# Mutating a minibinder against a Guyparkeria protein

The target is the Next to BRCA1 central domain-containing protein from Guyparkeria.

Target sequence: MAEIVEAPREFQAGMPETILVAIENNSSFTWETSEERPINASYHWLNSAGEMACFDGIRTPLEGPIAPGERVEIDVRVEPPSEPGDYELVLTMVHEGVTWFEEQGFTTCGRKIQVDEYSGYGLSRQARDIFLSLNRRSQVMEVAA

Starting binder sequence: SSRARRRAERREMFALFREFLALYGLILAGLLSPAEKRRRFRRHVRKLQAFNRRYNVPPATDAPGAAARAALELVR

Structure prediction before any mutation:
Amino acid sequence: MAEIVEAPREFQAGMPETILVAIENNSSFTWETSEERPINASYHWLNSAGEMACFDGIRTPLEGPIAPGERVEIDVRVEPPSEPGDYELVLTMVHEGVTWFEEQGFTTCGRKIQVDEYSGYGLSRQARDIFLSLNRRSQVMEVAA
Amino acid sequence: SSRARRRAERREMFALFREFLALYGLILAGLLSPAEKRRRFRRHVRKLQAFNRRYNVPPATDAPGAAARAALELVR
């Protein structure tokens, strides 16, 4: 079972935010993550028509096994769609190369979220895209050292 | 607290974005010498690196795209 414990009601288009998610193991066996087939928290975005706008959300690895009945809180980094609009964020988990947890009866958590256009603009969409690319790649850029 | 940390992360990321917008505007207006472009760009990237270390932001795993190439073109 997933629960969104704390998240903003509004995201700025394309700009990631970190939210607080609780995961509870209501199954009879321990969820074991491994290097070969990790278990990650992730999400989907649905548009206002209920269609997938993003299927493969950013992965957040589990820190360790989750025993039956155990509840953990995880900071999940979430990148919203780049187009403004009304969406639903659906929190879930994935066993990489095996299955998404909702396919196996896991209770996901959905929340309606407004995605706004960032207002400091004229150039803001292009500049935002460049900024996000720099941010994601700054650790490997030669000019940064 | 965890809430305070998440709020600080958000504030700092948007502050870095606003700083980038200001730099980007000056570069496009032709108001910075080539040396000043490179100095300010390096300083900004160092701030991004510090941010990513502080908040455990993972590195990109995909190939560089048009936006990444455009970033490097800014300071040429």
């Amino acid at each position: 079972m997933a629960e969104i414990v704390e998240a903003p009601r509004e995201f700025q288009a394309g700009m990631p935010e970190t939210i607080l998610v609780a995961i509870e193991n209501n199954s009879s066996f321990t969820w074991e993550t491994s290097e070969e087939r990790p278990i990650n928290a992730s999400y989907h975005w649905l548009n206002s028509a209920g269609e997938m706008a993003c299927f493969d959300g950013i992965r957040t690895p589990l820190e360790g096994p989750i025993a039956p009945g155990e509840r953990v809180e995880i900071d999940v980094r979430v990148e919203p769609p780049s187009e403004p609009g009304d969406y639903e964020l659906v929190l879930t988990m994935v066993h990489e190369g095996v299955t998404w947890f909702e396919e196996q009866g896991f209770t996901t958590c959905g929340r309606k979220i407004q995605v706004d256009e960032y207002s400091g603009y004229g150039l803001s969409r292009q500049a935002r895209d460049i900024f996000l690319s720099l941010n994601r790649r700054s650790q490997v850029m030669e000019v940064a050292a | 607290s965890s809430r305070a940390r998440r709020r600080a992360e958000r504030r700092e990321m948007f502050a870095l974005f606003r700083e980038f917008l200001a730099l980007y505007g000056l570069i496009l207006a032709g108001l910075l010498s080539p040396a000043e472009k490179r100095r300010r760009f390096r300083r900004h990237v160092r701030k991004l690196q510090a941010f990513n270390r502080r908040y455990n932001v993972p590195p990109a795993t995909d190939a560089p795209g048009a936006a990444a190439r455009a970033a490097l073109e800014l300071v040429r």

All structures and binding effects described here are computational predictions, with no experimental measurement behind them.

## 1. Positions 18 and 24

The first mutant changes the binder's R to W at position 18 and Y to K at position 24, both in helix 1. R18 only grazes target Y118, while Y24 hydrogen-bonds to target Q126 and rests against A127 and I130.

Predicted affinity is far lower, and the starting design remains the parent. No reliable bound structure emerges. Lysine may be a poor substitute for a ring that both packs and hydrogen-bonds, but the bulky tryptophan could also be responsible.

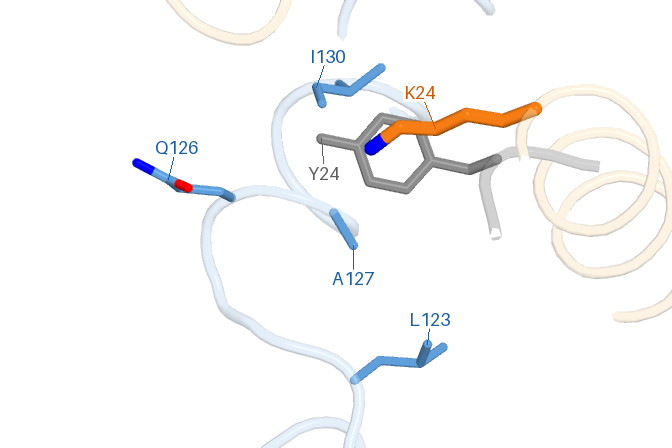
Y to K at position 24, with the old side chain gray, the new one orange, and target L123, Q126, A127 and I130 blue. These views use one predicted model apiece and draw its polar contacts as dashes; a bond that most other predictions lack is treated as absent in the text.

## 2. Positions 9 and 24

Here E to F at position 9 accompanies Y to F at position 24. The binder's E9 hydrogen-bonds to target T18 and forms a salt bridge with R77; Y24, farther along helix 1, bonds to target Q126.

Computed binding goes down, and neither mutation is kept. The mutant cannot be placed on the target with confidence. Phenylalanine can make none of these polar interactions, a plausible cost at either position.

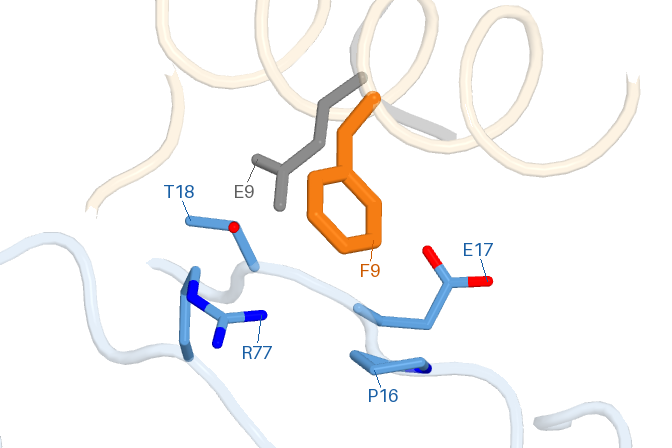
E to F at position 9, beside target P16, E17, T18 and R77.

## 3. Position 6

The mutation is R to T at position 6. This helix 1 arginine forms salt bridges with target E6 and D75 and lies across the strand residues T18, I19 and L20.

The change is predicted to diminish binding sharply, so the parent stands. No dependable pose is found. Threonine is short and uncharged, and probably can neither pair with the acids nor cover the strand.

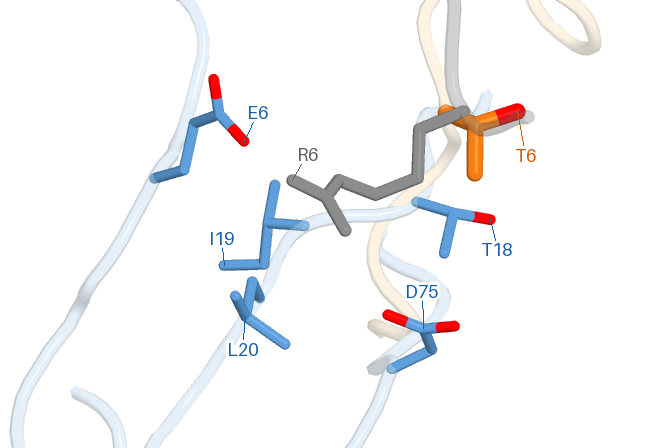
R to T at position 6, laid onto the parent's pose, with target E6, T18, I19, L20 and D75.

## 4. Position 44

In the binder's helix 2, H to D at position 44 replaces a residue that only brushes target F131.

This mutant is expected to be a much weaker binder and is set aside. Its placement is uncertain, and so faint an original contact does not explain the loss. One possibility is that a carboxylate is costly to strip of water beside an aromatic surface.

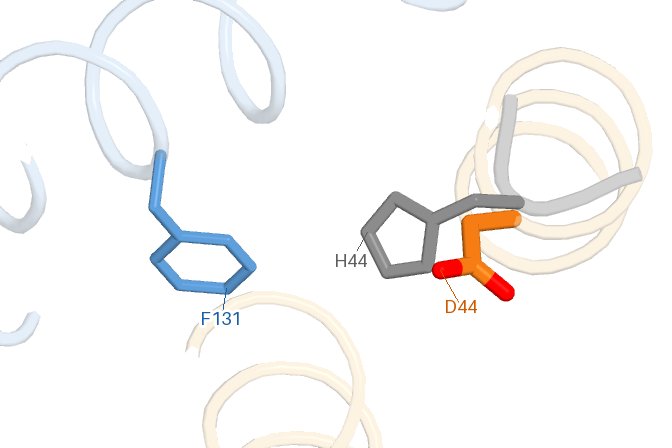
H to D at position 44, near target F131.

## 5. Position 24

Y to F at position 24 is now made alone. It removes just the hydroxyl from the binder tyrosine that bonds to target Q126 and touches A127 and I130.

Computed binding falls steeply, and the tyrosine stays. There is no trustworthy structure to inspect, but the result suggests that the hydroxyl matters, probably through its bond to target Q126. Why mutant 2, which includes this mutation, suffers less is unexplained.

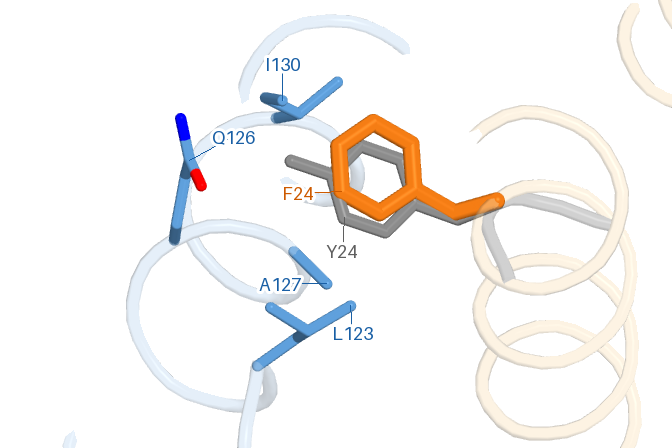
Y to F at position 24, overlaid on the parent's pose, with target L123, Q126, A127 and I130.

## 6. Position 28

L to K at position 28 puts a charge in helix 1 where the binder's leucine leans on target L123, a loop residue.

Predicted affinity is higher, and this mutant becomes the parent. K28 makes only glancing contact with target Q126. Binder Y24, F41 and A71 also lose their packing against target I130, V143 and L134, respectively. These contacts do not account for the gain, though lysine may suit a partly exposed rim better than leucine.

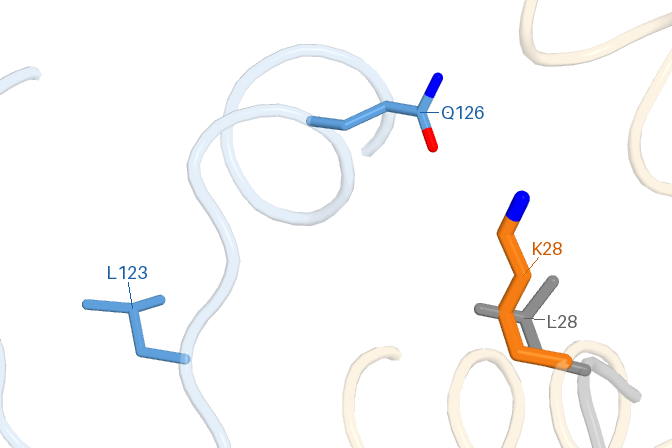
L to K at position 28, with target L123 and Q126.

## 7. Position 20

The next mutation is F to D at position 20, in helix 1. The binder's phenylalanine nestles against A127, I130, F131 and L134, the nonpolar face of a target helix.

The modelled interface deteriorates severely, and F20 is retained. No convincing complex is obtained. Aspartate likely leaves much of that face uncovered while placing a charge among side chains that cannot compensate for it.

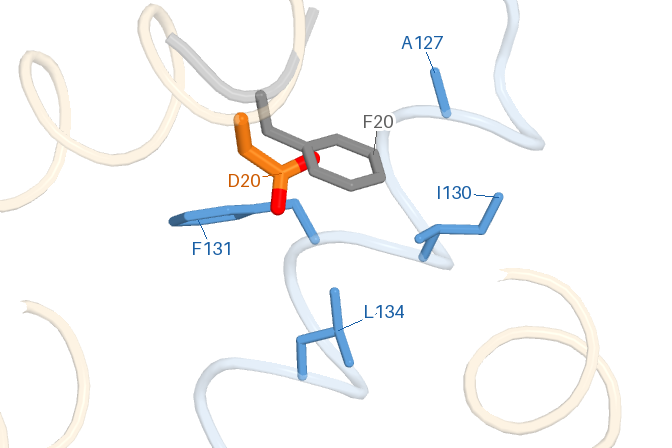
F to D at position 20, facing target A127, I130, F131 and L134.

## 8. Position 20

F to Q at position 20 offers a neutral amide in place of the ring that covers target A127, I130, F131 and L134.

Predicted affinity is again much lower, leaving the parent unchanged. The bound arrangement is unresolved. Since glutamine is uncharged, charge alone cannot explain the losses here; the missing nonpolar ring is the likelier common cause.

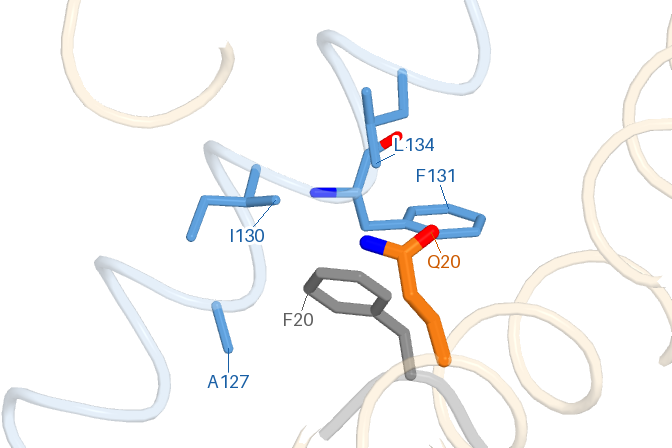
F to Q at position 20, facing target A127, I130, F131 and L134.

## 9. Position 6

R to A at position 6 leaves a methyl group where the binder's arginine pairs with target E6 and D75 and spans T18, I19 and L20.

Computed binding goes down a long way, and the mutation is dropped. As with threonine, no reliable pose results. Both outcomes point to a need for arginine's reach, its positive charge, or both.

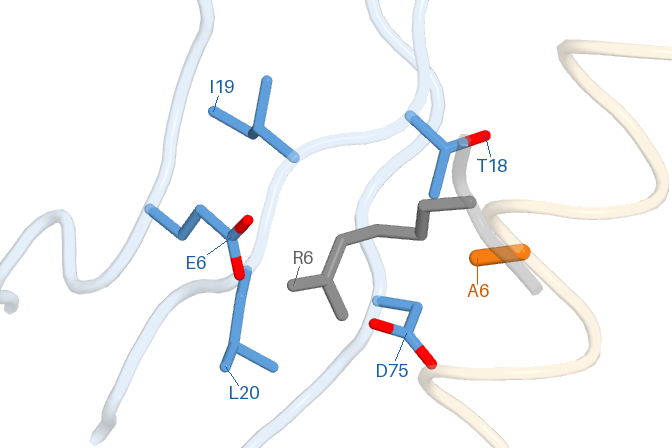
R to A at position 6, with target E6, T18, I19, L20 and D75.

## 10. Position 20

F to Y at position 20 adds a hydroxyl to the binder ring lying against target A127, I130, F131 and L134.

The mutant is expected to be a weaker binder and is not kept, although the loss is smaller than with aspartate or glutamine. Y20 touches the same target residues, and binder helix 2 gains contacts with target M141 and A144. However, binder F41, A67 and A70 part from target L134, D129 and I130, respectively. The ring seems to preserve the local fit while its hydroxyl may disturb the surrounding packing.

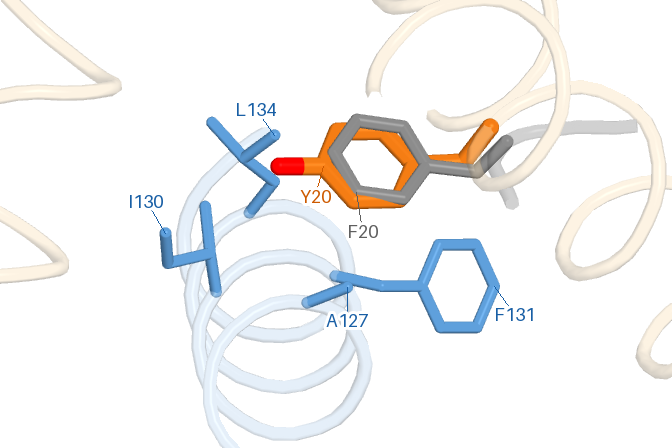
F to Y at position 20, against target A127, I130, F131 and L134.

## 11. Position 68

In the binder's helix 3, A to F at position 68 enlarges a residue that scarcely reaches target S133.

The mutation is predicted to boost binding and is carried forward. F68 packs against target R137 and M141, and its backbone hydrogen-bonds to S133. Binder A71 and L74 now touch target L134 and I130, respectively, while binder Q49 bonds to the backbone of target M141. The ring probably fills space that alanine leaves empty, helping helix 3 settle against the target.

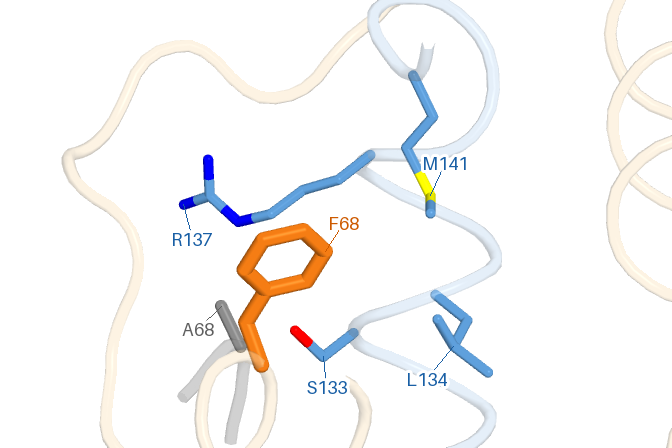
A to F at position 68, among target S133, L134, R137 and M141.

## 12. Position 13

M to F at position 13 exchanges a flexible helix 1 side chain for an aromatic one. In the parent, the methionine contacts target loop residues M15 and P16.

The modelled interface improves, making this mutant the new parent. F13 keeps those contacts and also reaches target F131, while binder N52 loses touch with target Q139. A broad, rigid ring plausibly bridges the target's loop and helix better than methionine does.

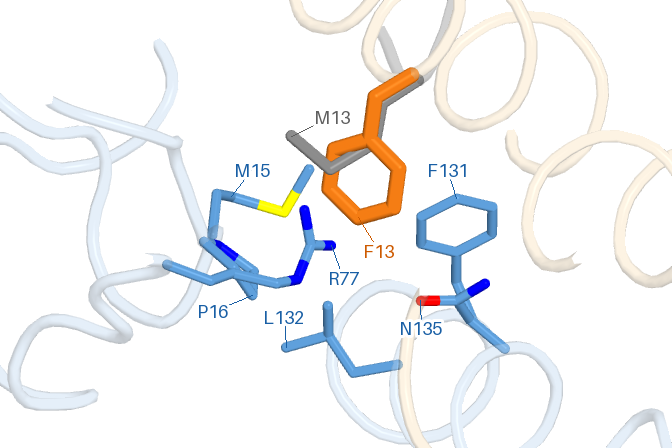
M to F at position 13, with target M15, P16, R77, F131, L132 and N135.

## 13. Positions 17 and 18

This mutant combines F to I at position 17 with R to Y at position 18. The binder's F17 sits among target M15, Y118, L123, R128 and F131, whereas its neighbour R18 just skims target Y118.

Predicted affinity drops greatly, and both mutations are discarded. I17 retains only target F131, and Y18 hardly meets target Y121. Binder F14 trades target Q12 and M15 for Y121, and binder R3 no longer packs against target E6. An underfilled pocket around position 17 is a reasonable explanation, but the two effects cannot be separated.

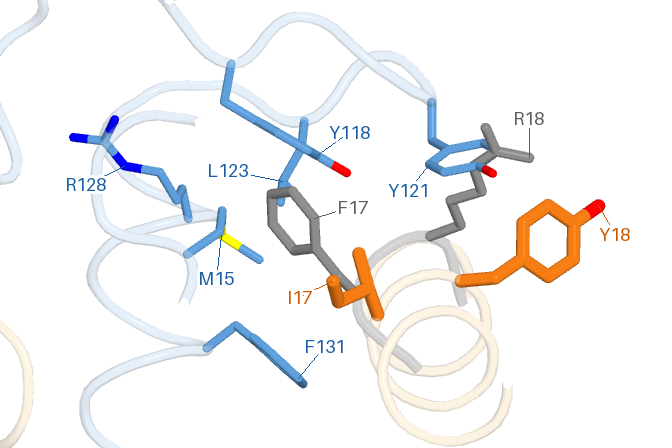
F to I at position 17 and R to Y at position 18, with target M15, Y118, Y121, L123, R128 and F131.

## 14. Position 71

A to M at position 71 lengthens a small helix 3 side chain that abuts target L134.

Computed binding goes down, so alanine remains. M71 touches target I130 instead. Binder Y24 and A67 also gain contact with I130, but A67 leaves target D129, and binder F68 loses its hydrogen bond to target S133 and its packing with M141. Methionine may be too large here, shifting helix 3 out of its seat.

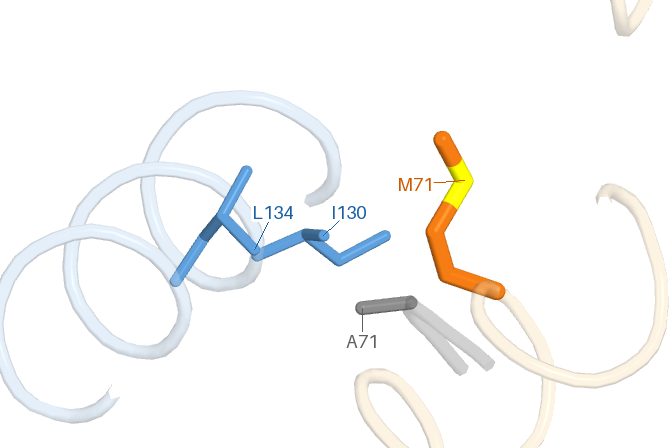
A to M at position 71, beside target I130 and L134.

## 15. Positions 3 and 6

Two helix 1 arginines change together: R to M at position 3 and R to S at position 6. Both form salt bridges with target E6, and binder R6 also engages target D75 and the strand from T18 to L20.

The pair is predicted to diminish binding greatly and is not adopted. No credible pose is available. The loss agrees with the other replacements of binder R6, so it says little about R3 by itself.

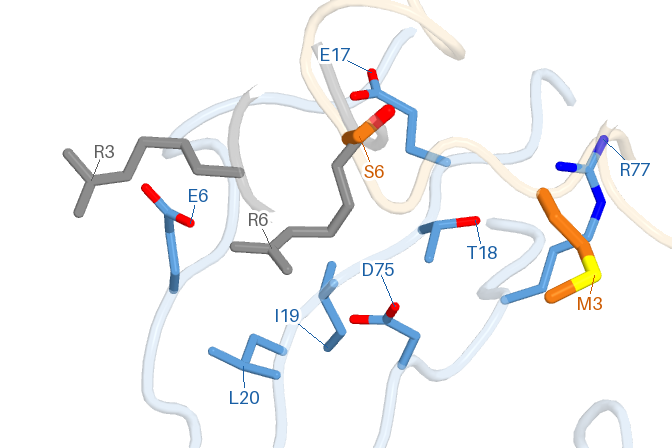
R to M at position 3 and R to S at position 6, laid onto the parent's pose, with target E6, E17, T18, I19, L20, D75 and R77.

## 16. Position 52

N to S at position 52 shortens a polar residue in the binder's helix 2. The asparagine hydrogen-bonds to target N135 and S138, and also to the backbone of N135.

Predicted affinity is essentially unchanged, and the parent is retained. S52 still bonds to target N135 and S138 and touches Q139, but lacks the backbone bond. Elsewhere, binder F68 gains target L134 as binder F41 loses target M141. A small hydroxyl apparently does enough of the amide's work.

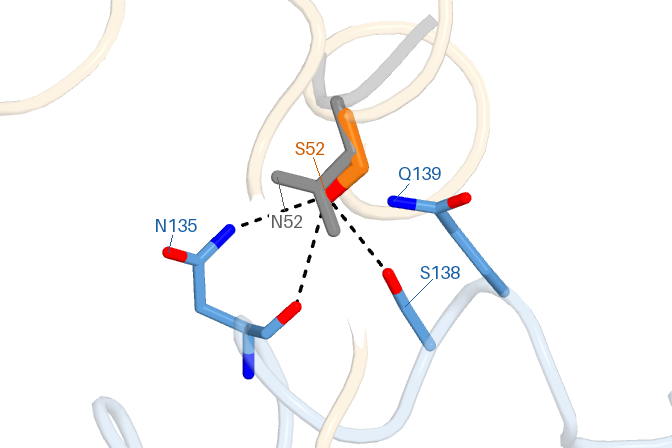
N to S at position 52, with target N135, S138 and Q139.

## 17. Positions 16 and 57

L to I at position 16 comes with V to E at position 57. The binder's L16, in helix 1, contacts target F131; its V57, in the loop after helix 2, lies against target R77.

This mutant is expected to be a stronger binder and becomes the parent. I16 keeps the F131 contact. E57 stays against target R77, adding a salt bridge to it and a hydrogen bond from its own backbone to target Q139. Binder F13, H44 and N52 gain packing, while binder D62 and A63 lose polar links to target R137 and binder F41 leaves target M141. The new charge pair is an appealing explanation, although neither mutation is tested alone.

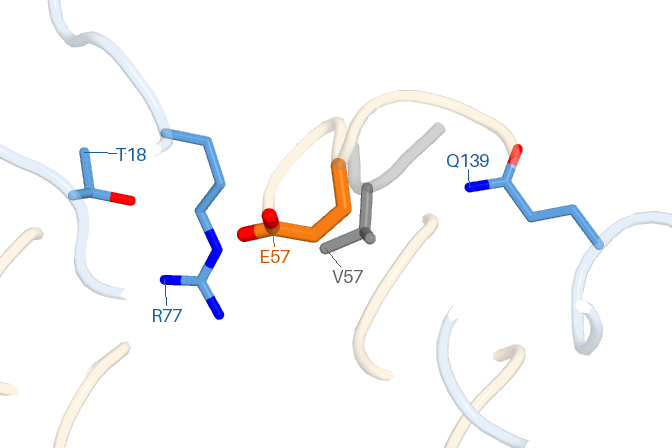
V to E at position 57, near target T18, R77 and Q139.

## 18. Position 20

F to I at position 20 substitutes a branched aliphatic side chain for the binder ring that meets target A127, I130, F131 and L134.

Computed binding is far lower, and the parent keeps F20. The mutant has no well-defined pose. Taken with the aspartate, glutamine and tyrosine mutants, this suggests that nonpolar character is not enough: the site also seems to need the size and flatness of a ring.

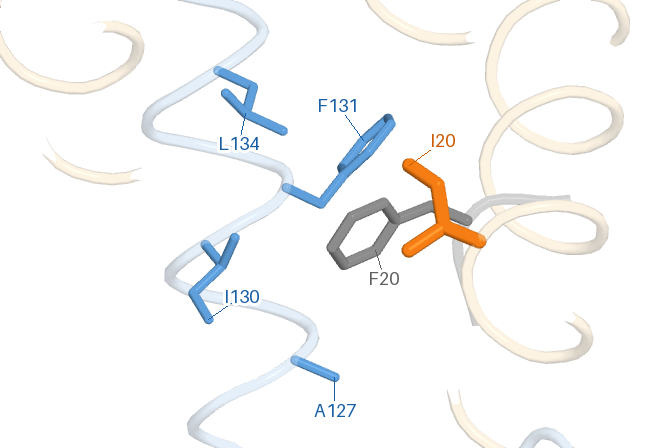
F to I at position 20, superimposed on the parent's pose, with target A127, I130, F131 and L134.

## The final design

Mutant 17 is the best design overall, with predicted affinity far higher than at the start and a confidently modelled interface. It carries M to F at position 13, L to I at position 16, L to K at position 28, V to E at position 57 and A to F at position 68.

Final binder sequence: SSRARRRAERREFFAIFREFLALYGLIKAGLLSPAEKRRRFRRHVRKLQAFNRRYNEPPATDAPGAAFRAALELVR

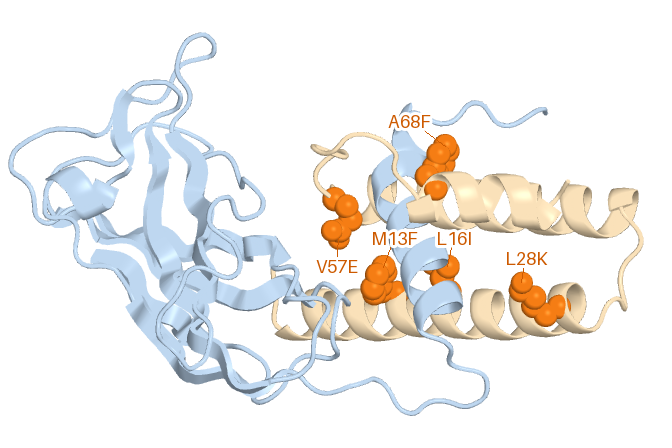
The whole final complex, with the target pale blue, the binder pale orange, and side chains that differ from the start as orange spheres.

## What this target wants from a binder

The predictions favor an aromatic core against the target's helix and neighbouring loops. Phenylalanine at binder position 20 outperforms every alternative tried, and it is also preferred over methionine at 13 and alanine at 68. Binder F17 appears to belong to this core, though it is replaced only alongside another mutation. Bulk does not help everywhere: position 71 does better with alanine than methionine.

Around the core, the predictions favor matched polar partners: arginine at binder position 6 for target E6 and D75, and tyrosine at 24 for target Q126. Glutamates at binder positions 9 and 57 complement target R77, although their support comes from double mutants. Position 52 accepts asparagine or serine, and position 28 prefers lysine to leucine for reasons the contacts leave open.

For predicted binding, the changes to avoid are short, neutral residues at binder position 6, loss of the ring or added polarity at 20, removal of the hydroxyl at 24, and aspartate at 44.